# Supplementary Note: Antibody Substitutions Against a DUF2283 Domain-Containing Protein

The target is a DUF2283 domain-containing protein from Chloroflexota.

Target sequence: MIDLQYDEEADAIYIRLSDKDYSYGEELDRERRVDYAADATPIGVELLCISTGVDLRDLPEQKTIAKLLAKHRVKVLAS

Starting antibody, heavy and light variable domains, each numbered sequentially: VH: QVQLQESGPGLVKPSETLSLTCSVSGGDIGYQRWTWIRQPPGKGLEWVGYILLARRTNYNPSLKSRITISVAPSKNHFSLELTSMTAADTAVYYCARIVQDFGQVKSYWGQGTLVTVSS VL: DIVMTQSPVSLPVTPGEPASISCNSSQSLLRPNGPIRLDWYLQKPGQSPKLMIYLVSNRDFGVPDRFSGSGSGTDFTLKISRVEAEDVGVYYCMQRFGGLHTFGPGTRVDIK

Modelled complex:
């Protein structure tokens, strides 16, 4: 199941990409983290500081994430 | 409507670890902000900490080295572990969903569960 | 850490009379952008706390209009224009300025 969870106080979102169990995460930078299952399947993405725009570069499932962000009116930065 | 219920032991021996679970019903737990608060008998509310967005946590600095808050989305639970319990940790423990969303605040609390630290 | 204080500690009231509760923070809760994150809770005897006022001055759903909140910076007030018997309990302010949250020590409101 793919969904998006917003938290206004944190100015942040989490996008769930898979129901597989969490194994490890990788920070792409200070605002973006990708979580993985043990088999390296991406299971979620944490995005911070979303009010200033989200950078999609190097995120898994970019097309899916872009659609979710647009649906929720989250600004996406031009690359 | 989201409903929360605390569960766990009512009695814990000194130096042992408290483990509490909050069961969530009436909605998917997701990766929302989930909070623990405690209240020693006859005293005020003390914020323990929260977890949000799967793994992001903030803890009360006075308790921080002893706290672990985690979420188990597949079981629709979130939990608190508090190590090295002492008499000062005797309290009613509440789980809560306290979130700010589009300029509004929603606050849902469990009924609370008393935890007594005693030999 | 932000320390919250409340006054009075105990407030005996006569039904129909107004009541006022103060909450103070050890530092300003003003934010560069957005509303001040100061909320008020009521804990009735034997019950879990319930949200009454959020973001300084907004009443939660179902909260009577005799309750109002105000304040800014370090000083905040909850007012009850005409106290009713159902208003008894302990009132807590709570700050959510940063990632750490803090409750005030509480003000007990009782019928005289």
């Amino acid at each position: 199941m793919i969904d998006l969870q917003y938290d206004e106080e944190a100015d942040a979102i989490y996008i769930r990409l898979s129901d597989k169990d969490y194994s490890y995460g990788e920070e792409l930078d200070r605002e973006r983290r990708v979580d993985y299952a043990a088999d390296a399947t991406p299971i979620g993405v944490e995005l911070l500081c979303i009010s200033t725009g989200v950078d999609l570069r190097d995120l898994p499932e970019q097309k899916t994430i872009a659609k979710l962000l647009a649906k929720h009116r989250v600004k996406v930065l031009a690359s | 409507q989201v409903q929360l219920q605390e569960s766990g032991p009512g009695l814990v021996k000194p130096s042992e670890t408290l483990s509490l679970t909050c069961s969530v019903s009436g909605g998917d737990i997701g990766y929302q902000r989930w909070t623990w608060i405690r209240q020693p008998p006859g005293k005020g509310l003390e914020w323990v900490g929260y977890i949000l967005l799967a793994r992001r946590t903030n803890y009360n600095p006075s308790l921080k080295s002893r706290i672990t808050i985690s979420v188990a989305p597949s079981k629709n639970h979130f939990s608190l572990e508090l190590t090295s319990m002492t008499a000062a940790d005797t309290a009613v423990y509440y789980c809560a969903r306290i979130v700010q969303d589009f300029g509004q605040v929603k606050s849902y609390w469990g009924q609370g569960t008393l935890v007594t630290v005693s030999s | 850490d932000i320390v919250m204080t409340q006054s009075p500690v105990s407030l005996p009231v006569t039904p129909g009379e107004p009541a006022s509760i103060s909450c103070n923070s050890s530092q300003s809760l003003l934010r560069p952008n957005g509303p001040i994150r100061l909320d008020w809770y009521l804990q009735k005897p034997g019950q879990s706390p319930k949200l009454m006022i959020y973001l300084v001055s907004n009443r939660d759903f179902g909260v009577p209009d005799r309750f109002s909140g105000s304040g800014s910076g370090t000083d905040f007030t909850l007012k009850i224009s005409r106290v009713e018997a159902e208003d008894v309990g302990v009132y807590y302010c709570m700050q959510r300025f940063g990632g750490l949250h803090t409750f005030g020590p509480g003000t007990r409101v009782d019928i005289k």

All structures and all changes in binding described here are computed by modelling; none has been measured in the lab.

## Heavy L53V/G103N

The first mutant joins L53V in CDR-H2 to G103N in CDR-H3, and its predicted effect is strongly negative. In the starting design, heavy Leu53 packs against target Tyr14 and Glu46, while the backbone of heavy Gly103 hydrogen-bonds to target Glu8. With both substitutions the model no longer settles on a reliable pose. Valine is smaller than leucine and probably fills the site less well, but the pair cannot be separated. The starting design remains the best.

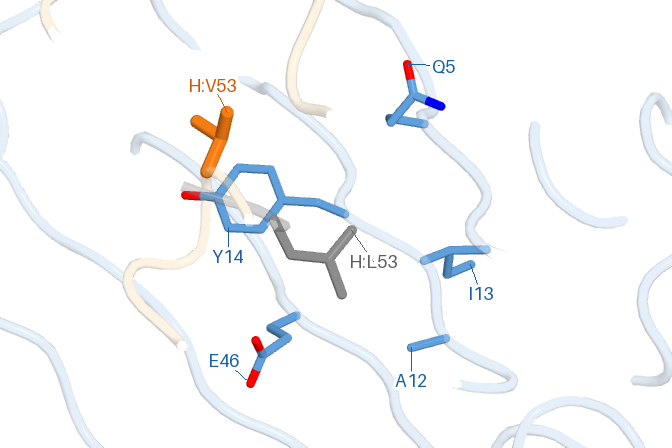
Close-up of heavy L53V, laid onto the earlier design's pose, with the old side chain in gray, the new one in orange and target Gln5, Ala12, Ile13, Tyr14 and Glu46 in blue. In every panel, a dashed line is a polar contact in that particular model; the text follows the consensus of the predictions, so the two can differ.

## Light R96Q

Light R96Q, in CDR-L3, is tested alone against the starting design and is predicted to bind much worse. Light Arg96 forms a salt bridge with target Glu9. Glutamine is polar but uncharged, so it cannot replace that bridge, and the predicted complex loses its definition. The likely reason is the missing positive charge beside an acidic residue. Arginine stays.

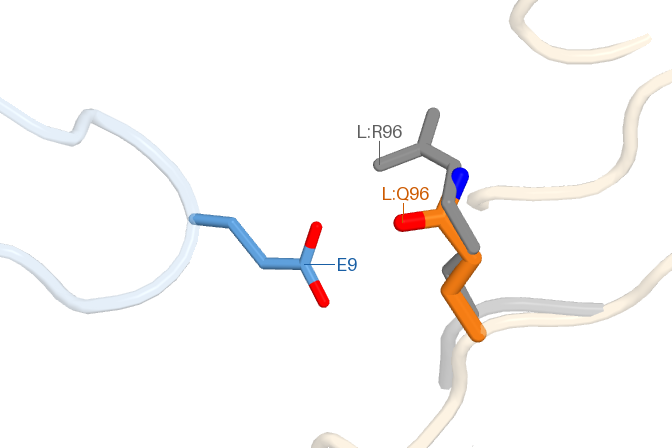
Close-up of light R96Q, laid onto the earlier design's pose, with target Glu9.

## Heavy R33H

This mutant changes one CDR-H1 residue, heavy Arg33, to histidine. Predicted affinity falls sharply from that of the starting design. Arg33 bridges two target acids, Asp7 and Glu9, and also lies against Glu9. Histidine is shorter and mostly neutral at physiological pH, which probably makes it a weak substitute between two negative charges. No dependable pose is predicted, and the substitution is dropped.

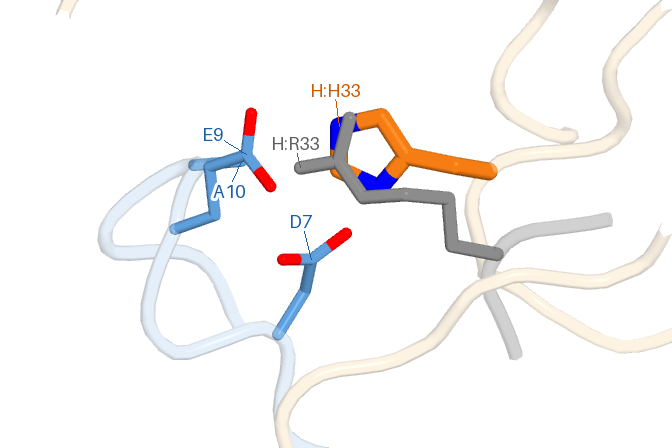
Close-up of heavy R33H, with target Asp7, Glu9 and Ala10.

## Heavy L53R

Heavy L53R puts a long, charged side chain in CDR-H2, again in the starting design, and is predicted to bind worse. The new arginine keeps the contacts with target Tyr14 and Glu46 and adds a salt bridge to target Asp35. However, heavy Arg55 gives up its own bridge to Asp35 and pairs with target Glu27 instead, and the backbone hydrogen bond from heavy Phe102 to target Glu8 disappears. The new bridge therefore seems to displace an old one rather than add to it. Leucine is kept.

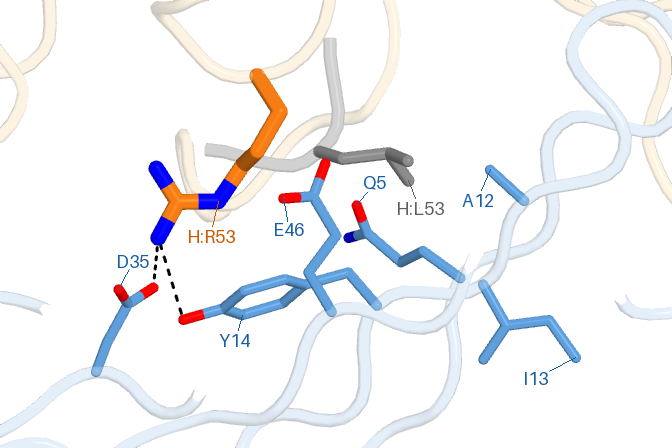
Close-up of heavy L53R, with target Gln5, Ala12, Ile13, Tyr14, Asp35 and Glu46.

## Heavy L52F/Q100E

Here L52F in CDR-H2 is combined with Q100E in CDR-H3, and the predicted effect is positive. Heavy Leu52 packs on target Asp7; phenylalanine rests on target Ala10 instead, a plausible match between nonpolar groups. At position 100, the paired backbone hydrogen bonds with target Glu8 survive, although the new glutamate places a negative charge near target Glu8 and Glu9. That repulsion would not be expected to help, and the contacts do not show how much either substitution contributes. Both are carried forward, making this the best design so far.

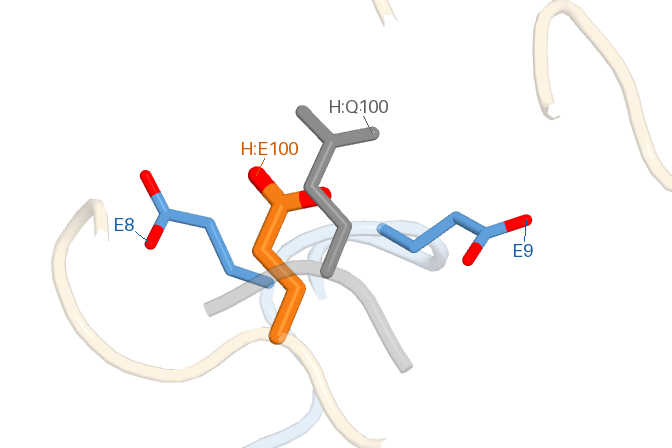
Close-up of heavy Q100E, with target Glu8 and Glu9.

## Heavy V99T

V99T is a single substitution in CDR-H3, and it lowers predicted affinity relative to the best design so far. Heavy Val99 lies only at the fringe of target Gln5 and Tyr6, and threonine has no lasting contact with the target at all. Heavy Tyr31 gains packing on target Arg16, evidently without compensating. Since the two side chains are similar in size, the added polarity may be what suits this spot less. Valine is retained.

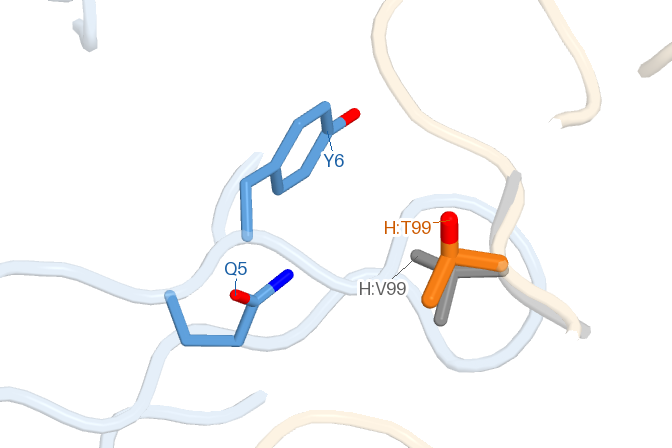
Close-up of heavy V99T, with target Gln5 and Tyr6.

## Heavy F52L/A54S

This mutant returns heavy Phe52 to leucine and adds A54S, also in CDR-H2. Predicted affinity drops a long way below that of the best design so far. Phe52 had been packing on target Ala10 and heavy Ala54 on target Tyr14, but the mutant yields no trustworthy pose. Losing the larger aromatic side chain may matter, as may placing a polar hydroxyl beside Tyr14; the pair does not tell them apart. Neither is kept.

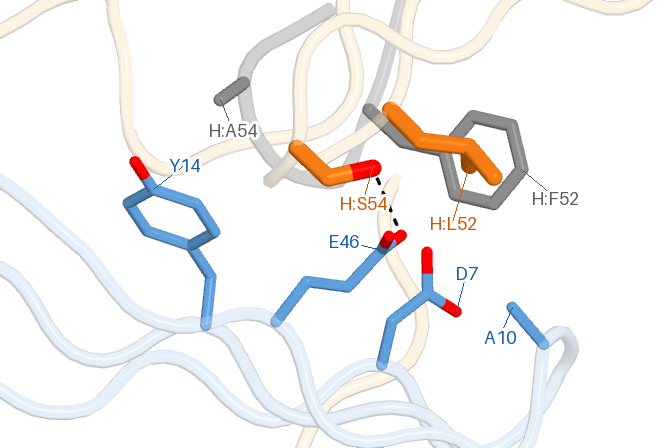
Close-up of heavy F52L and A54S, with target Asp7, Ala10, Tyr14 and Glu46.

## Heavy Y50R/L53Y/F102V

Three substitutions arrive together: Y50R and L53Y in CDR-H2, and F102V in CDR-H3. The mutant is predicted to bind far worse than the best design so far. Before the change, heavy Tyr50 only grazes target Glu9, Leu53 packs on target Ala12 and Ile13, and Phe102 packs on target Tyr6 and His72 while its backbone hydrogen-bonds to Glu8. None of this can be placed reliably afterwards. Charge, size and aromaticity all change at once, so no single cause can be named. All three are discarded.

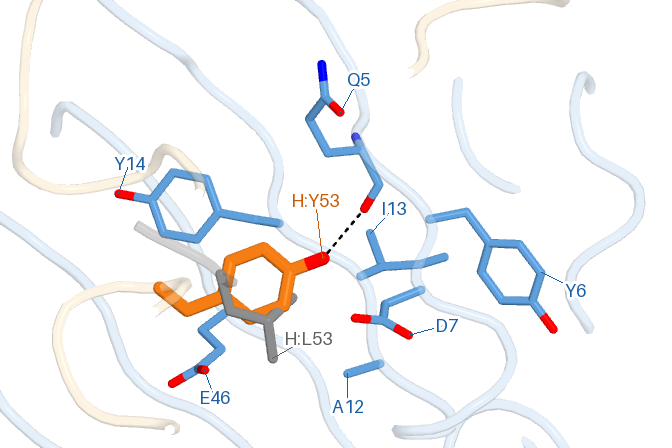
Close-up of heavy L53Y, with target Gln5, Tyr6, Asp7, Ala12, Ile13, Tyr14 and Glu46.

## Heavy D28G/L53M

D28G in CDR-H1 is paired with L53M in CDR-H2, and the predicted effect is negative. Heavy Asp28 forms a salt bridge with target Arg16, despite an unfavorable like charge at target Asp3; glycine leaves only a glancing contact with Arg16. Methionine at 53 still packs well, touching target Ala12, Tyr14 and Glu46. The lost bridge is therefore the more visible cost, though the substitutions were not modelled separately. The best design so far is unchanged.

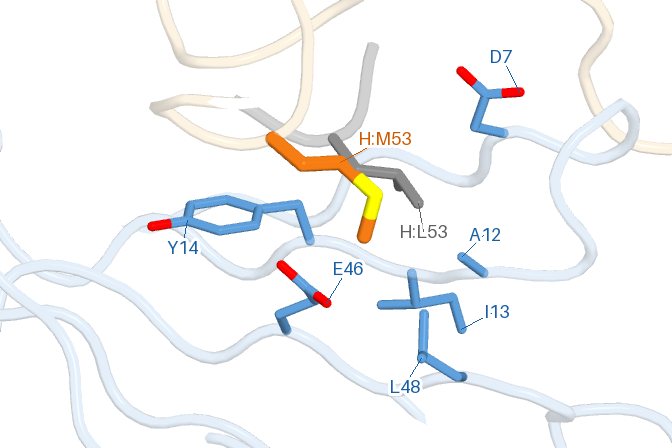
Close-up of heavy L53M, with target Asp7, Ala12, Ile13, Tyr14, Glu46 and Leu48.

## Heavy R33F/Y50R/R56Y

This mutant swaps two arginines for aromatics, R33F in CDR-H1 and R56Y in CDR-H2, and introduces a new arginine through Y50R. Predicted affinity collapses relative to the best design so far. Heavy Arg33 had bridged target Asp7 and Glu9, and heavy Arg56 had bridged target Glu46; neither replacement can carry a positive charge to those acids. Arginine at 50, near Glu9, evidently does not make up for this, and the pose becomes uncertain. The three substitutions are rejected.

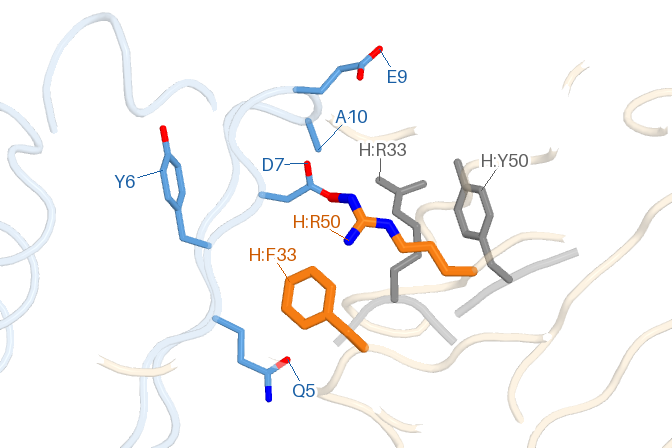
Close-up of heavy R33F and Y50R, with target Gln5, Tyr6, Asp7, Glu9 and Ala10.

## Heavy G30E/A54Y

G30E in CDR-H1 and A54Y in CDR-H2 both enlarge small residues, and together they are predicted to bind much worse. Glutamate at 30 touches target Gln5 only in passing, where glycine had brushed Arg16. Tyrosine at 54, although larger, has less contact with target Tyr14 than alanine did. Nearby, heavy Leu53 moves from target Ala12 to Tyr14, and heavy Arg55 leaves target Tyr22 but gains a bridge to Glu46. The added bulk probably disturbs a close fit. Glycine and alanine stay.

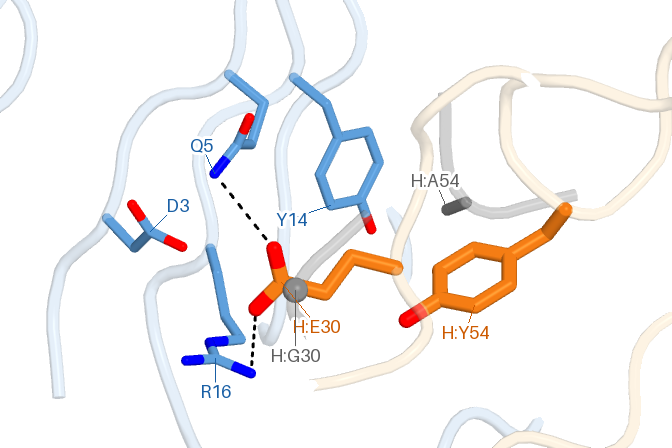
Close-up of heavy G30E and A54Y, with target Asp3, Gln5, Tyr14 and Arg16.

## Heavy Q32G/R55F

Q32G in CDR-H1 comes with R55F in CDR-H2, and the predicted effect is strongly negative against the best design so far. Heavy Gln32 hydrogen-bonds to and packs on target Gln5. Heavy Arg55 bridges target Asp35, hydrogen-bonds to Tyr14 and packs on Tyr22, while tolerating a like charge at Arg33. Glycine has no side chain and phenylalanine no charge, so both sites lose polar partners, and the predicted pose is no longer firm. The shares of blame stay unknown, and neither substitution is kept.

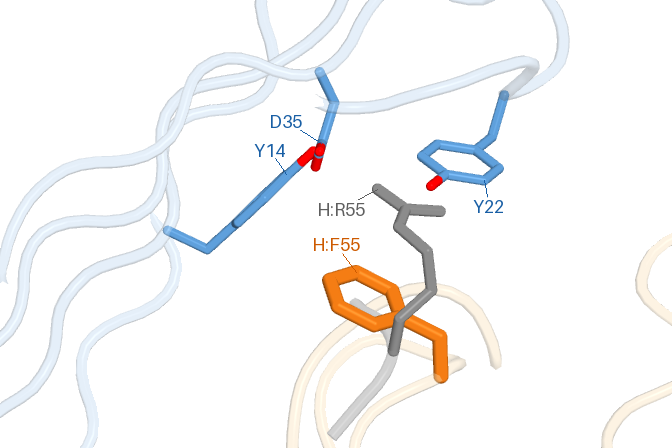
Close-up of heavy R55F, with target Tyr14, Tyr22 and Asp35.

## Heavy L53I/Light R37F

One substitution falls in each chain: L53I in heavy CDR-H2 and R37F in light CDR-L1. The double mutant is predicted to bind far worse. Heavy Leu53 packs on target Ala12 and Ile13, and light Arg37 on target Glu9, before the model loses a convincing pose. Isoleucine is a mild change in size, whereas phenylalanine removes a positive charge beside an acid. That makes the light-chain change a reasonable suspect, but not a proven one. The best design so far stands.

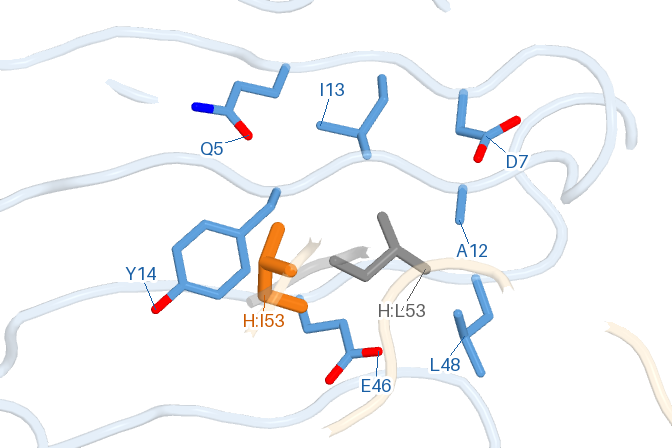
Close-up of heavy L53I, with target Gln5, Asp7, Ala12, Ile13, Tyr14, Glu46 and Leu48.

## Light G98E

Light G98E is a lone substitution in CDR-L3, and predicted affinity rises. The new glutamate makes no steady contact with the target, whereas glycine had only grazed target Glu9. Changes appear in the heavy chain instead: Tyr31 gains a hydrogen bond to target Tyr14 and Arg55 a salt bridge to Glu46, while Gln32 loses its hydrogen bond to Gln5, Leu53 its packing on Ala12 and Ala54 its packing on Tyr14. These contacts do not explain the improvement. Glu98 is carried forward in the new best design.

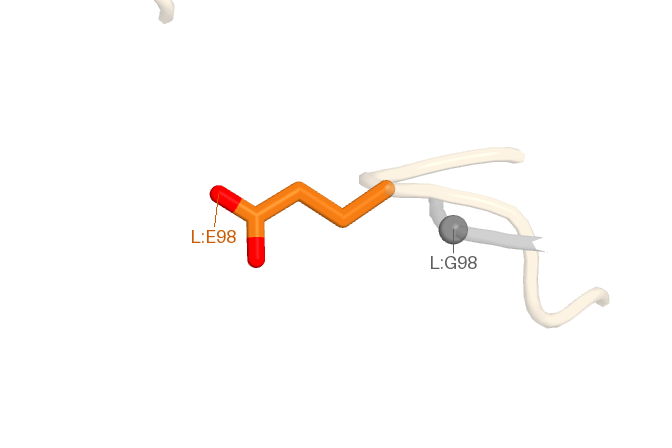
Close-up of light G98E, with no target residue close enough to be drawn.

## Heavy R56K/Light R96K

Two arginines become lysines, at heavy 56 in CDR-H2 and light 96 in CDR-L3, and the mutant is predicted to bind worse. Heavy Lys56 preserves the salt bridge to target Glu46 and even packs on target Leu48. Light Lys96 still packs on target Glu9 but loses its salt bridge. The light-chain change therefore looks like the costlier one: positive charge alone may not suffice there. Both arginines remain in the best design so far.

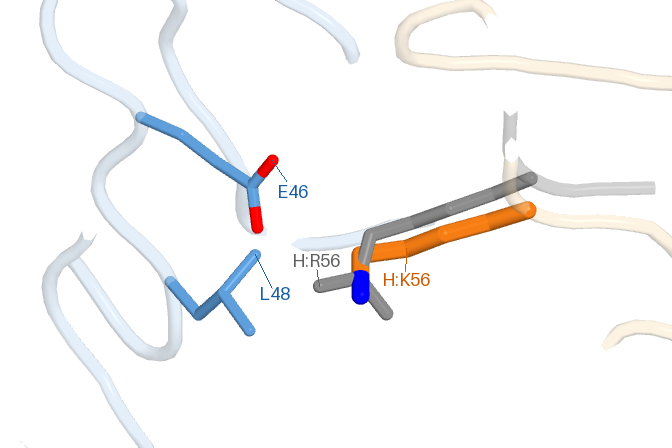
Close-up of heavy R56K, with target Glu46 and Leu48.

## Heavy Y31N/Light G99N

Y31N in heavy CDR-H1 and G99N in light CDR-L3 together leave predicted affinity essentially unchanged. Heavy Tyr31 had used its backbone to hydrogen-bond to target Gln5 and also hydrogen-bonded to and packed on Tyr14; asparagine keeps only the packing. Light residue 99 stays at the edge of target Glu9 either way, and heavy Arg55 loses its bridge to Asp35. Why these losses carry no predicted penalty is not clear from the contacts. With no gain, the mutant is not adopted.

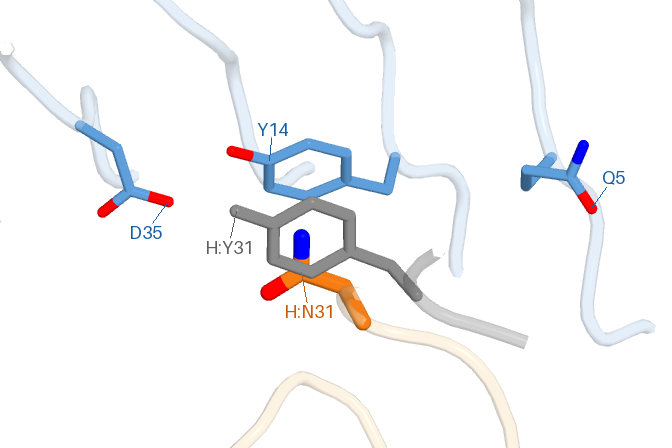
Close-up of heavy Y31N, with target Gln5, Tyr14 and Asp35.

## Heavy Y31R/D101T/F102P

This triple mutant combines Y31R in CDR-H1 with D101T and F102P in CDR-H3, and it is predicted to bind better than the best design so far. Heavy Arg31 keeps the hydrogen bond and packing with target Tyr14 and takes over the salt bridge to Asp35 from heavy Arg55. Thr101 packs on target Tyr6, which Asp101 had merely approached, and Pro102 packs on Tyr6 and Glu8. The costs are the packing on target His72 and the backbone hydrogen bonds from positions 102 and 103 to Glu8. A positive charge facing Asp35 is a sensible contributor, but the three are not separated. All are carried forward.

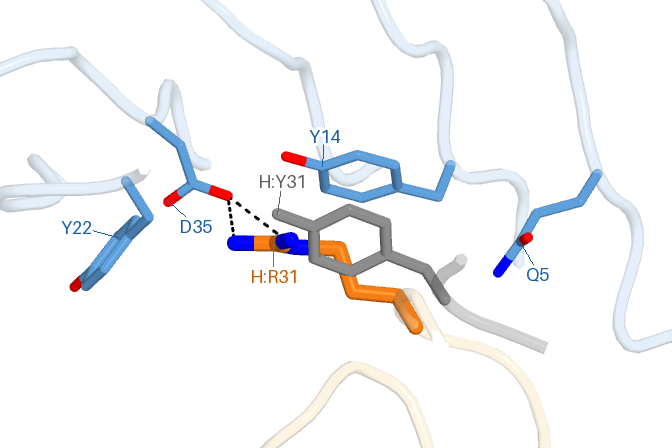
Close-up of heavy Y31R, with target Gln5, Tyr14, Tyr22 and Asp35.

## Heavy E100Y/Light R37N

E100Y in heavy CDR-H3 joins R37N in light CDR-L1, and predicted affinity falls heavily. Heavy Glu100 had paired backbone to backbone with target Glu8; tyrosine loses this and only skims Tyr6. The side chain of light Arg37 had hydrogen-bonded to the backbone of Glu8 and packed on Glu9, where asparagine, shorter and uncharged, makes only slight contact. New contacts from light Arg31 to Glu8 and light Arg96 to Glu9 do not compensate. Relieving the like charge at position 100 is thus no remedy in this pairing, and neither substitution is kept.

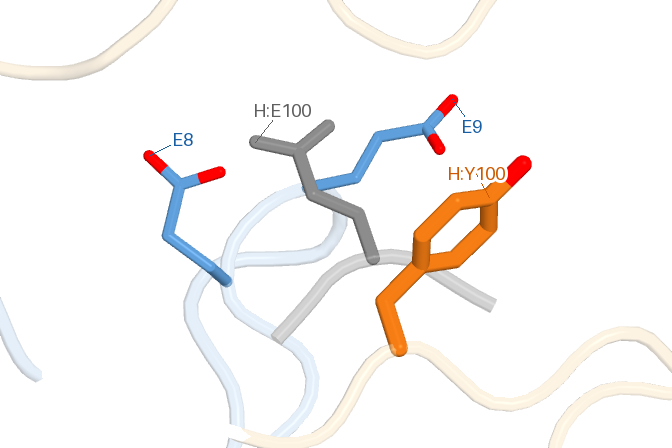
Close-up of heavy E100Y, with target Glu8 and Glu9.

## Final design

The overall best is the Y31R/D101T/F102P mutant, which also carries heavy L52F/Q100E and light G98E. It is predicted to bind far better than the starting antibody.

Final antibody, heavy and light variable domains: VH: QVQLQESGPGLVKPSETLSLTCSVSGGDIGRQRWTWIRQPPGKGLEWVGYIFLARRTNYNPSLKSRITISVAPSKNHFSLELTSMTAADTAVYYCARIVETPGQVKSYWGQGTLVTVSS VL: DIVMTQSPVSLPVTPGEPASISCNSSQSLLRPNGPIRLDWYLQKPGQSPKLMIYLVSNRDFGVPDRFSGSGSGTDFTLKISRVEAEDVGVYYCMQRFEGLHTFGPGTRVDIK

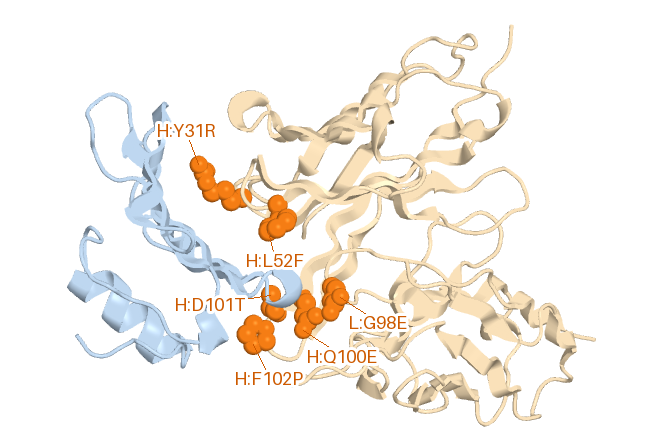
The whole final complex, with the target in pale blue, the binder in pale orange and the side chains that differ from the start as orange spheres.

## What this target wants from a binder

The predictions favor arginines facing the target's acidic residues. Heavy Arg33, at Asp7 and Glu9, and light Arg96, at Glu9, have the clearest support, because single substitutions to histidine and glutamine are each strongly unfavorable. Heavy Arg55 and Arg56 and light Arg37 fit the same pattern, but were tested only in combinations. Heavy Arg31, near Asp35, belongs to a favorable triple. Extra positive charge is not automatically useful: arginine at heavy 53 is predicted to hurt, and arginine at heavy 50 appears only in failing combinations.

Between these charges, the predictions favor a nonpolar surface that fits closely. Heavy 53 is best left as leucine, since none of its replacements is predicted to improve binding, though only arginine was tested alone. Phenylalanine at heavy 52 looks preferable to leucine, with the caveat that both comparisons included another substitution. Valine at heavy 99 is favored over threonine. Small residues at heavy 30 and 54 seem prudent, as enlarging both together is costly.

In CDR-H3, the backbone pairing of heavy residue 100 with Glu8 appears worth protecting; glutamate and glutamine both keep it. Threonine and proline at 101 and 102 are favorable only as part of their triple. Glutamate at light 98 is supported on its own, though its benefit remains unexplained. Above all, the predictions advise against trading the arginines at Glu9 for neutral side chains.